Mutating a nanobody against a fungal N-terminal domain-containing protein

Target, a fungal N-terminal domain-containing protein from Sordariales: METLEGLGLAANILQFCQAVGSFISQAHEIYRAGPAALGKVNDLRDISKDLHKMLSEMQRQDAQMKERHPTETSQLTLHNECLALLQDLTCSLDQLGLPENPGKRESIMIAFKTRWNRSKIEDLELRIASFRHQLVLGLLVTLR

Starting nanobody, numbered sequentially along its chain: EVQLVESGGGLVQAGGSLRLSCVASGIDISYNSMAWYRQPPGNERDWVATILINRAQYADSVKGRFTVSRDNAKNTLYLQMNSLEPEDTATYYCWDHVNFIWGQGTLVTVSS

Backbone model:
């Protein structure tokens, strides 16, 4: 029971890391693409949609876990850190105005490059590596 | 049948207040990121505010004047708009980030 719950949380954290990894990859592509970056608006929309779906699922799980387990655990701590990062990332993407505004592609790309410079992308990469490391260590402890 | 329905729009004098509602049907929005957008006459839709479970964000142009909230028991999203200015004149739309659906919109007109 507890191990199956822990595996479900771990799966969601892994999916979170993969989705943020896709965002990081697209951010690098946007910087590399130069004038062709305007075509990446649809890719940003797709990533934003995927991140919001994951946020909805993680928030649902968070409410269920806190209802059943009111005391904090180490797995809940990692879940909360990922949730906070996901909230920050989705809020940053929301400020771009991505849904159904095709006339704003240039302003969206300018806003993206302003908000997501190389230093911020590198910081995000380090955070994801840390989450993957903590996930692996947590799974080894749980599955033993 | 899934839909978002906005209400509460109308004509108001500058400096006045309005409260918009967005009622969801056929879906549960309790854990979804929800947003308000507005479309001024002759312009494209602009982001106004986003609400998550435990936080909200606002466009700089409305920060301090508008407050977004939700009532999960009523499956309803709200936008409280205070200190309204003529520049706030627009059709206001509710948006569900998860299901990718818009409401039909409610018109707000702010007279000087």
């Amino acid at each position: 029971m507890e191990t199956l719950e822990g595996l479900g949380l771990a799966a969601n954290i892994l999916q979170f890391c993969q989705a943020v990894g896709s965002f990081i990859s697209q951010a690098h592509e946007i910087y590399r693409a130069g004038p062709a970056a305007l075509g990446k608006v649809n890719d940003l929309r797709d990533i934003s949609k995927d991140l919001h779906k994951m946020l909805s699922e993680m928030q649902r799980q968070d409410a269920q876990m806190k209802e059943r387990h009111p005391t904090e655990t180490s797995q809940l701590t990692l879940h909360n850190e990922c949730l906070a990062l996901l909230q920050d990332l989705t809020c940053s993407l929301d400020q771009l105005g991505l849904p159904e505004n095709p006339g704003k592609r240039e302003s969206i790309m300018i806003a993206f490059k302003t908000r997501w410079n190389r230093s911020k992308i590198e910081d995000l990469e380090l955070r994801i590596a840390s989450f993957r490391h903590q996930l692996v260590l947590g799974l080894l402890v749980t599955l033993r | 049948e899934v839909q978002l329905v906005e209400s509460g729009g109308g004509l108001v004098q500058a400096g006045g207040s309005l409260r918009l509602s967005c009622v969801a049907s056929g879906i549960d929005i309790s854990y979804n990121s929800m947003a308000w957008y507005r479309q001024p006459p002759g312009n494209e839709r602009d982001w106004v505010a986003t609400i998550l479970i435990n936080r909200a964000q606002y466009a700089d142009s409305v920060k301090g004047r508008f407050t977004v909230s939700r009532d999960n028991a009523k499956n309803t999203l709200y936008l409280q708009m205070n200190s309204l200015e003529p520049e706030d004149t627009a059709t206001y739309y509710c948006w569900d980030h998860v299901n990718f659906i818009w409401g039909q919109g409610t018109l707000v007109t702010v007279s000087s």

All structures and binding outcomes described here were computed, not measured by experiment.

Step 1. Consider N32Y, in CDR1. Relative to the starting design, predicted affinity was lowered. The binder's Asn32 had hydrogen-bonded to Ser56 on a target helix. With tyrosine, the complex could not be modelled reliably, so a poor fit of the large ring was only a possible explanation. Asn32 was retained.

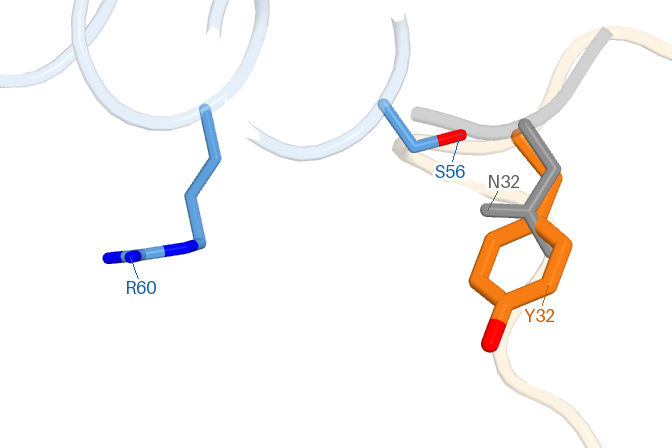
N32Y near target Ser56 and Arg60, with the old side chain in gray, the new one in orange and target residues in blue. Dashes in these pictures mark polar contacts in a single prediction; the description keeps to bonds found in a majority of the models.

Step 2. Following F100Y, in CDR3, predicted binding was enhanced. Both rings lay against the target's Lys49, and elsewhere the binder's Arg55 lost a hydrogen bond to target Gln87. A hydroxyl might suit the charged surroundings, but no new contact explained the gain. Tyr100 was carried forward.

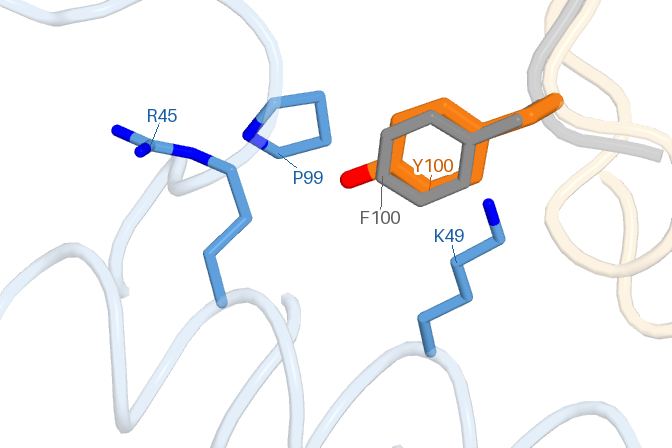
F100Y with target Arg45, Lys49 and Pro99.

Step 3. Against the target, N32D in CDR1 made for an essentially unchanged binder in the predictions. Aspartate, nearly identical to asparagine in shape, kept the hydrogen bond to target Ser56, although the binder's His97 lost one to target Asp94. The site appeared to tolerate a negative charge, but Asn32 stayed.

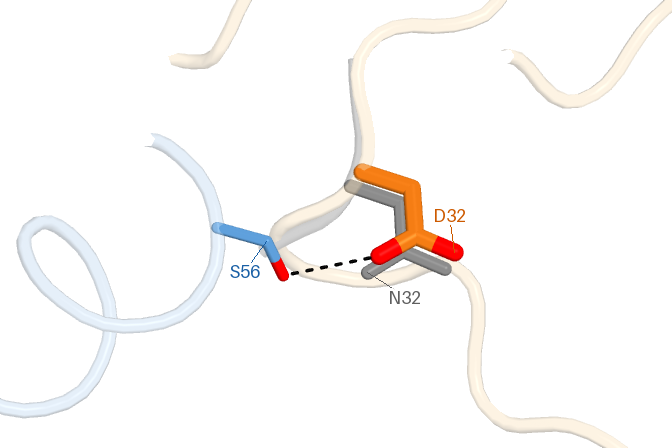
N32D beside target Ser56.

Step 4. With L52P in place in CDR2, modelled binding was about the same as for the best design so far. Leucine had touched the target's Leu55, Gln87 and Cys91, and the more compact proline no longer reached Leu55. The binder's Ser33 and Arg55 also lost packing against target His52 and Gln87, respectively. These contacts seemed to matter little, and the mutation was not adopted.

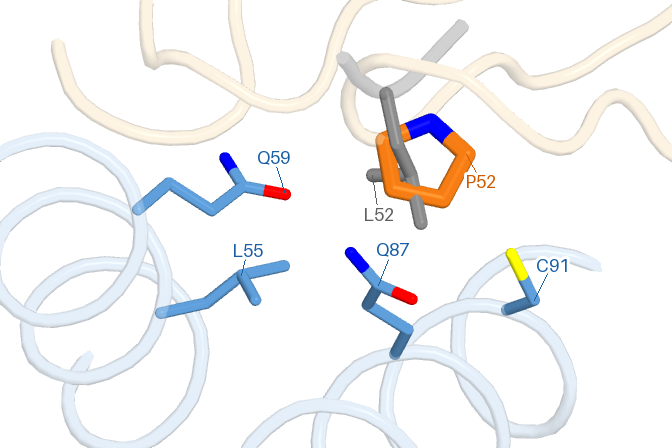
L52P with target Leu55, Gln59, Gln87 and Cys91.

Step 5. Consider S33T/H97F, in CDR1 and CDR3. Relative to the best design so far, computed affinity was raised. Threonine preserved serine's hydrogen bond and packing with target His52. Phenylalanine rested against target His52 and Asp94 as histidine had, and the binder's Thr50 lost its hydrogen bond to Asp94. Meanwhile, the binder's Tyr31 and Val98 gained packing against target Ser56 and His52, respectively. A snugger fit may have outweighed the polar loss, though neither mutation could be credited alone. Both were carried forward.

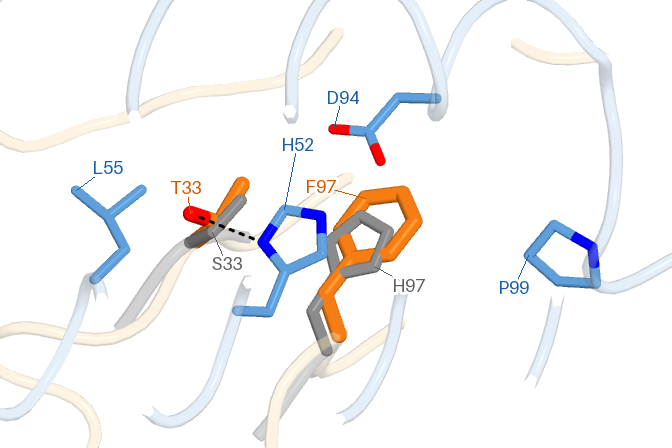
S33T/H97F with target His52, Leu55, Asp94 and Pro99.

Step 6. Following N32L, in CDR1, predicted binding was greatly reduced. Leucine resembles asparagine in size, but its side chain cannot hydrogen-bond, and it only grazed target Ser56 and Arg60. The binder's Thr33 lost its hydrogen bond to target His52, and the packing just gained by Tyr31 and Val98 disappeared, although Thr50 bonded to target Asp94 again. Asn32, which was kept, appeared to help seat its neighbors.

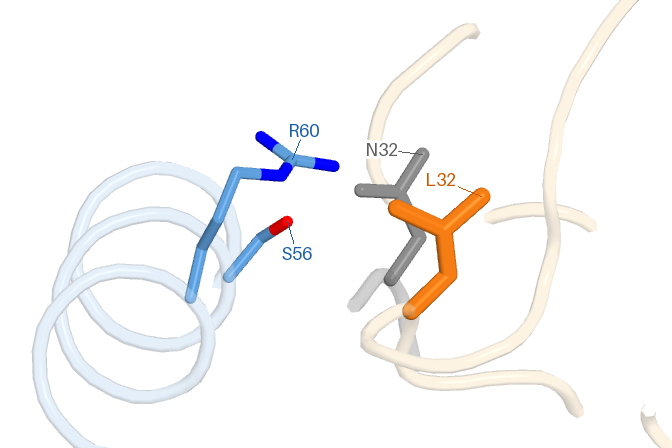
N32L near target Ser56 and Arg60.

Step 7. Against the target, Y100G in CDR3 made for a worse predicted binder. Tyrosine had leaned on target Lys49, whereas glycine made no lasting contact. An aromatic ring can cover the hydrocarbon stem of a lysine, and losing that cover, perhaps along with some loop rigidity, was the likely cost. Tyr100 remained.

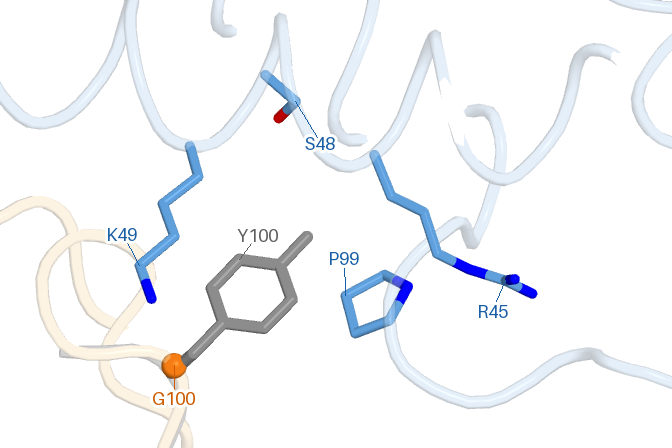
Y100G with target Arg45, Ser48, Lys49 and Pro99.

Step 8. With N32T in place in CDR1, modelled binding was far weaker than for the best design so far. Threonine, though polar, scarcely reached target Ser56, and the binder's Tyr31, Thr33 and Val98 lost the same contacts as in step 6. In the framework, the binder's Arg45 gained a salt bridge to target Glu100, and Trp102 bonded to and packed against it, but these did not compensate. Position 32 seemed to need the reach and shape of asparagine or aspartate as well as polarity, and Asn32 stayed.

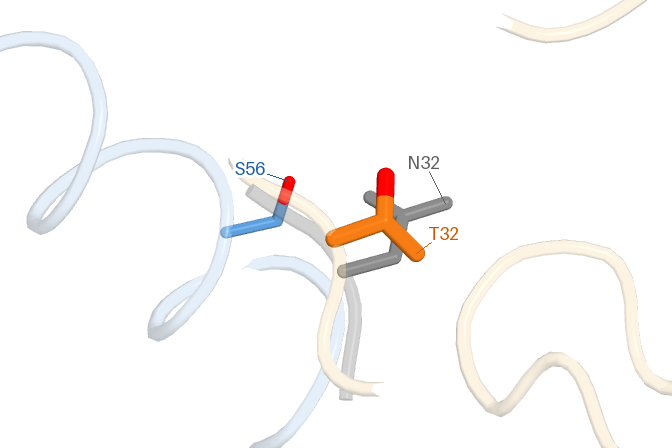
N32T beside target Ser56.

Step 9. Consider V98Y, in CDR3. Relative to the best design so far, predicted affinity was sharply lowered. Valine had nestled against target His52 and Lys53. Tyrosine touched Lys53 and Ser56 instead, and the binder's Tyr31 lost its own packing on Ser56. The ring was probably too large for valine's niche and intruded on CDR1. Val98 was retained.

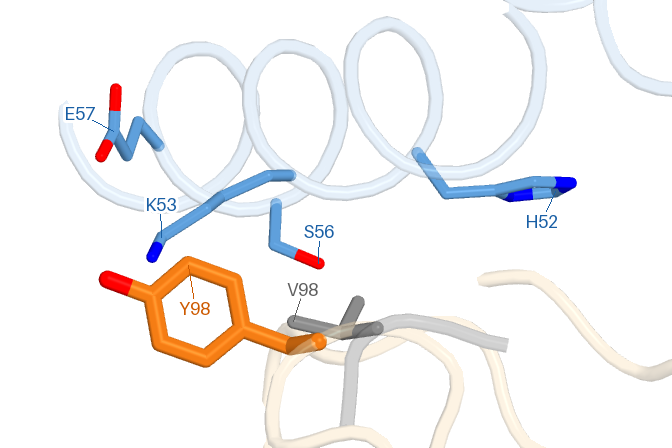
V98Y with target His52, Lys53, Ser56 and Glu57.

Step 10. Following T33Y/F97R, in CDR1 and CDR3, computed binding was greatly reduced. Both original residues had contacted target His52, and Phe97 had also touched target Asp94. The variant gave no trustworthy placement on the target, so its contacts were unknown. Crowding around His52 was plausible, but the effects of the two mutations could not be separated. Neither was kept.

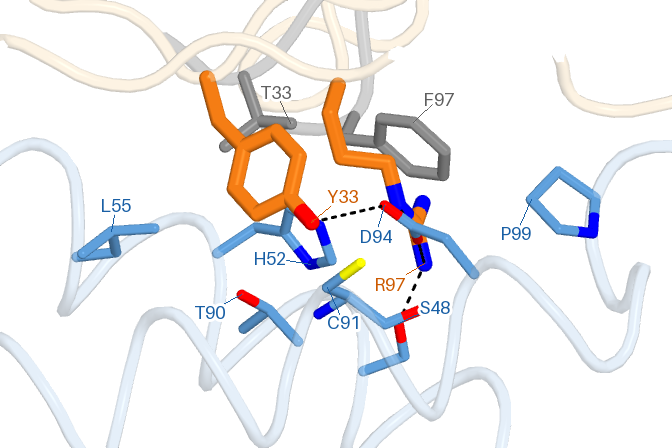
T33Y/F97R with surrounding target residues, including His52, Thr90 and Asp94.

Step 11. Against the target, Y31I in CDR1 made for a much worse predicted binder. Tyrosine had stretched along a target helix over Ser56, Gln59, Arg60 and Ala63, with its backbone hydrogen-bonded to Ser56 and Gln59. The isoleucine variant yielded no dependable model of the complex. A shorter, branched side chain presumably could not replace the broad face of a ring, and Tyr31 remained.

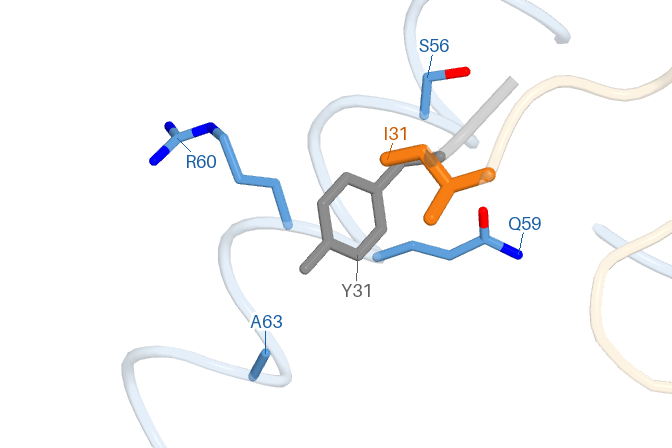
Y31I with target Ser56, Gln59, Arg60 and Ala63.

Step 12. With Y31F in place, modelled binding was about the same as for the best design so far. Phenylalanine reproduced tyrosine's packing along the target helix and its backbone hydrogen bonds. Together with step 11, this suggested that the ring mattered and the hydroxyl was dispensable. With nothing gained, Tyr31 stayed.

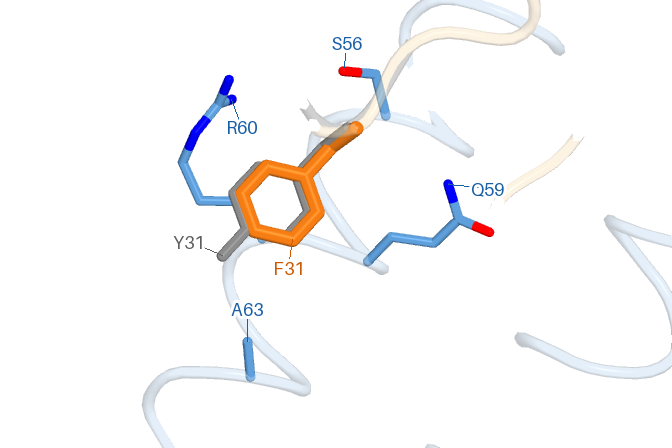
Y31F with target Ser56, Gln59, Arg60 and Ala63.

Step 13. Consider T33K, in CDR1. Relative to the best design so far, predicted affinity was raised. Lysine gave up threonine's hydrogen bond to target His52 but still lay against that residue, and it reached onward to hydrogen-bond with target Thr90 and form a salt bridge with target Asp94. The binder's Tyr31 lost its backbone bond to target Gln59, and its Leu52 drew away from target Gln87 and Cys91. Pairing the acidic Asp94 with a positive charge probably outweighed these losses. Lys33 was carried forward.

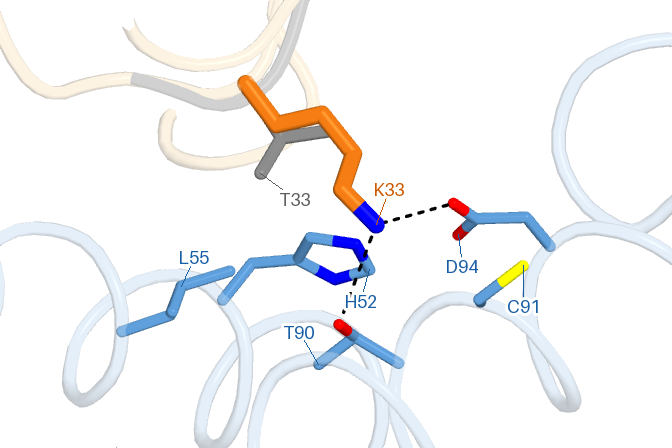
T33K with target His52, Leu55, Thr90, Cys91 and Asp94.

Step 14. Following F97I, in CDR3, computed binding was greatly reduced. Phenylalanine had spanned target His52 and Asp94, whereas isoleucine touched only His52. The binder's framework residues Tyr37 and Trp102 also lost contact with Pro99 in a target loop. Hydrophobicity alone was apparently insufficient where the flat rings of histidine and phenylalanine had fitted. Phe97 was retained.

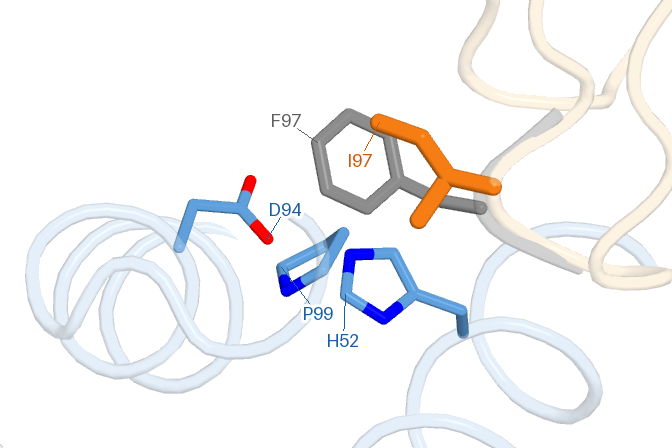
F97I with target His52, Asp94 and Pro99.

Step 15. Against the target, D28Q in CDR1 left the binder about as good as before in the predictions. Aspartate had only brushed target Arg60, and glutamine made no persistent contact. The position seemed too peripheral for its charge to matter much, and Asp28 stayed.

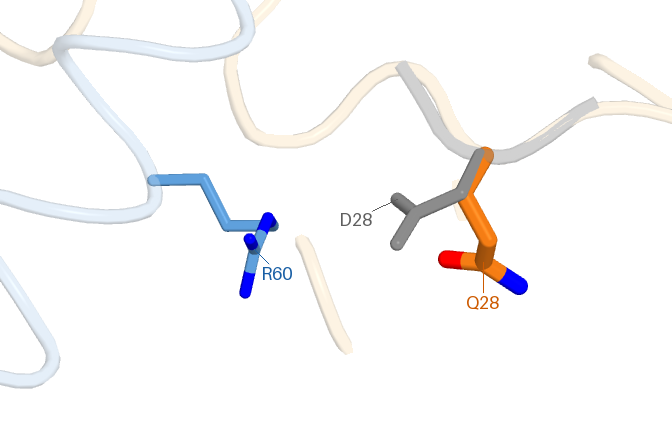
D28Q near target Arg60.

Step 16. With F97K in place in CDR3, modelled binding was far weaker than for the best design so far. Phenylalanine had packed against target His52 and Asp94, but with lysine no reliable bound arrangement emerged. Although a positive charge near Asp94 might have seemed attractive, the binder's Lys33 already paired with that residue, and a flexible chain probably could not fill the ring's place. Phe97 was kept.

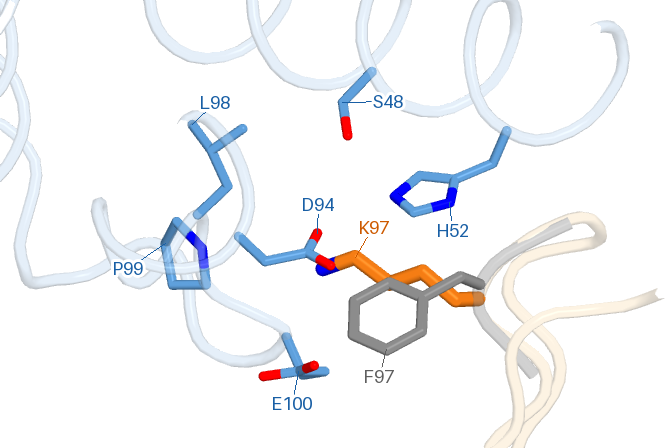
F97K with surrounding target residues, including His52, Asp94 and Pro99.

The best design overall came from step 13 and differed from the start by S33K/H97F/F100Y. It was predicted to bind far better than the starting nanobody, and its interface was modelled with confidence.

Final sequence: EVQLVESGGGLVQAGGSLRLSCVASGIDISYNKMAWYRQPPGNERDWVATILINRAQYADSVKGRFTVSRDNAKNTLYLQMNSLEPEDTATYYCWDFVNYIWGQGTLVTVSS

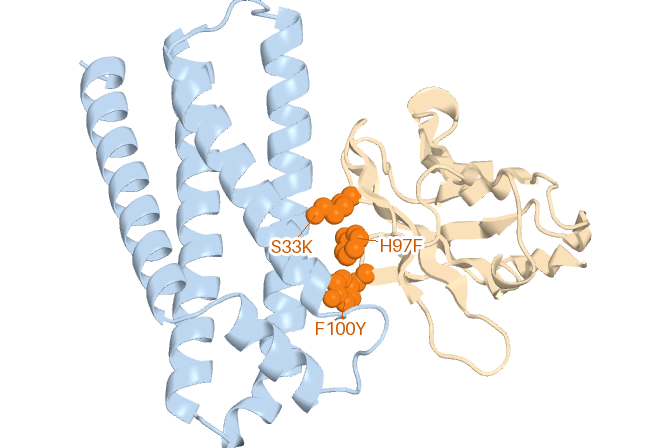
The final complex, with the target in pale blue, the binder in pale orange and the side chains that differ from the start as orange spheres.

The predictions favored a binder that fitted closely along the target's helices, with CDR1 and CDR3 carrying the interface. In CDR1, they favored tyrosine or phenylalanine at position 31 to cover the target from Ser56 to Ala63, asparagine or aspartate at 32 to hydrogen-bond with target Ser56, and lysine at 33 to reach target Thr90 and Asp94. In CDR3, they favored phenylalanine at 97 against target His52 and Asp94, a compact valine at 98 beside target His52 and Lys53, and tyrosine at 100 against target Arg45 and Lys49. Framework contacts with the target loop bearing Pro99, Glu100 and Lys104 completed the interface but were not tested directly. Binder positions 28 and 52 each tolerated the one substitution tried.

The changes to avoid, according to the predictions, were replacing the rings at binder positions 31, 97 or 100 with non-aromatic residues, putting a bulky ring at 98, and placing anything at 32 that could not keep the hydrogen bond to target Ser56.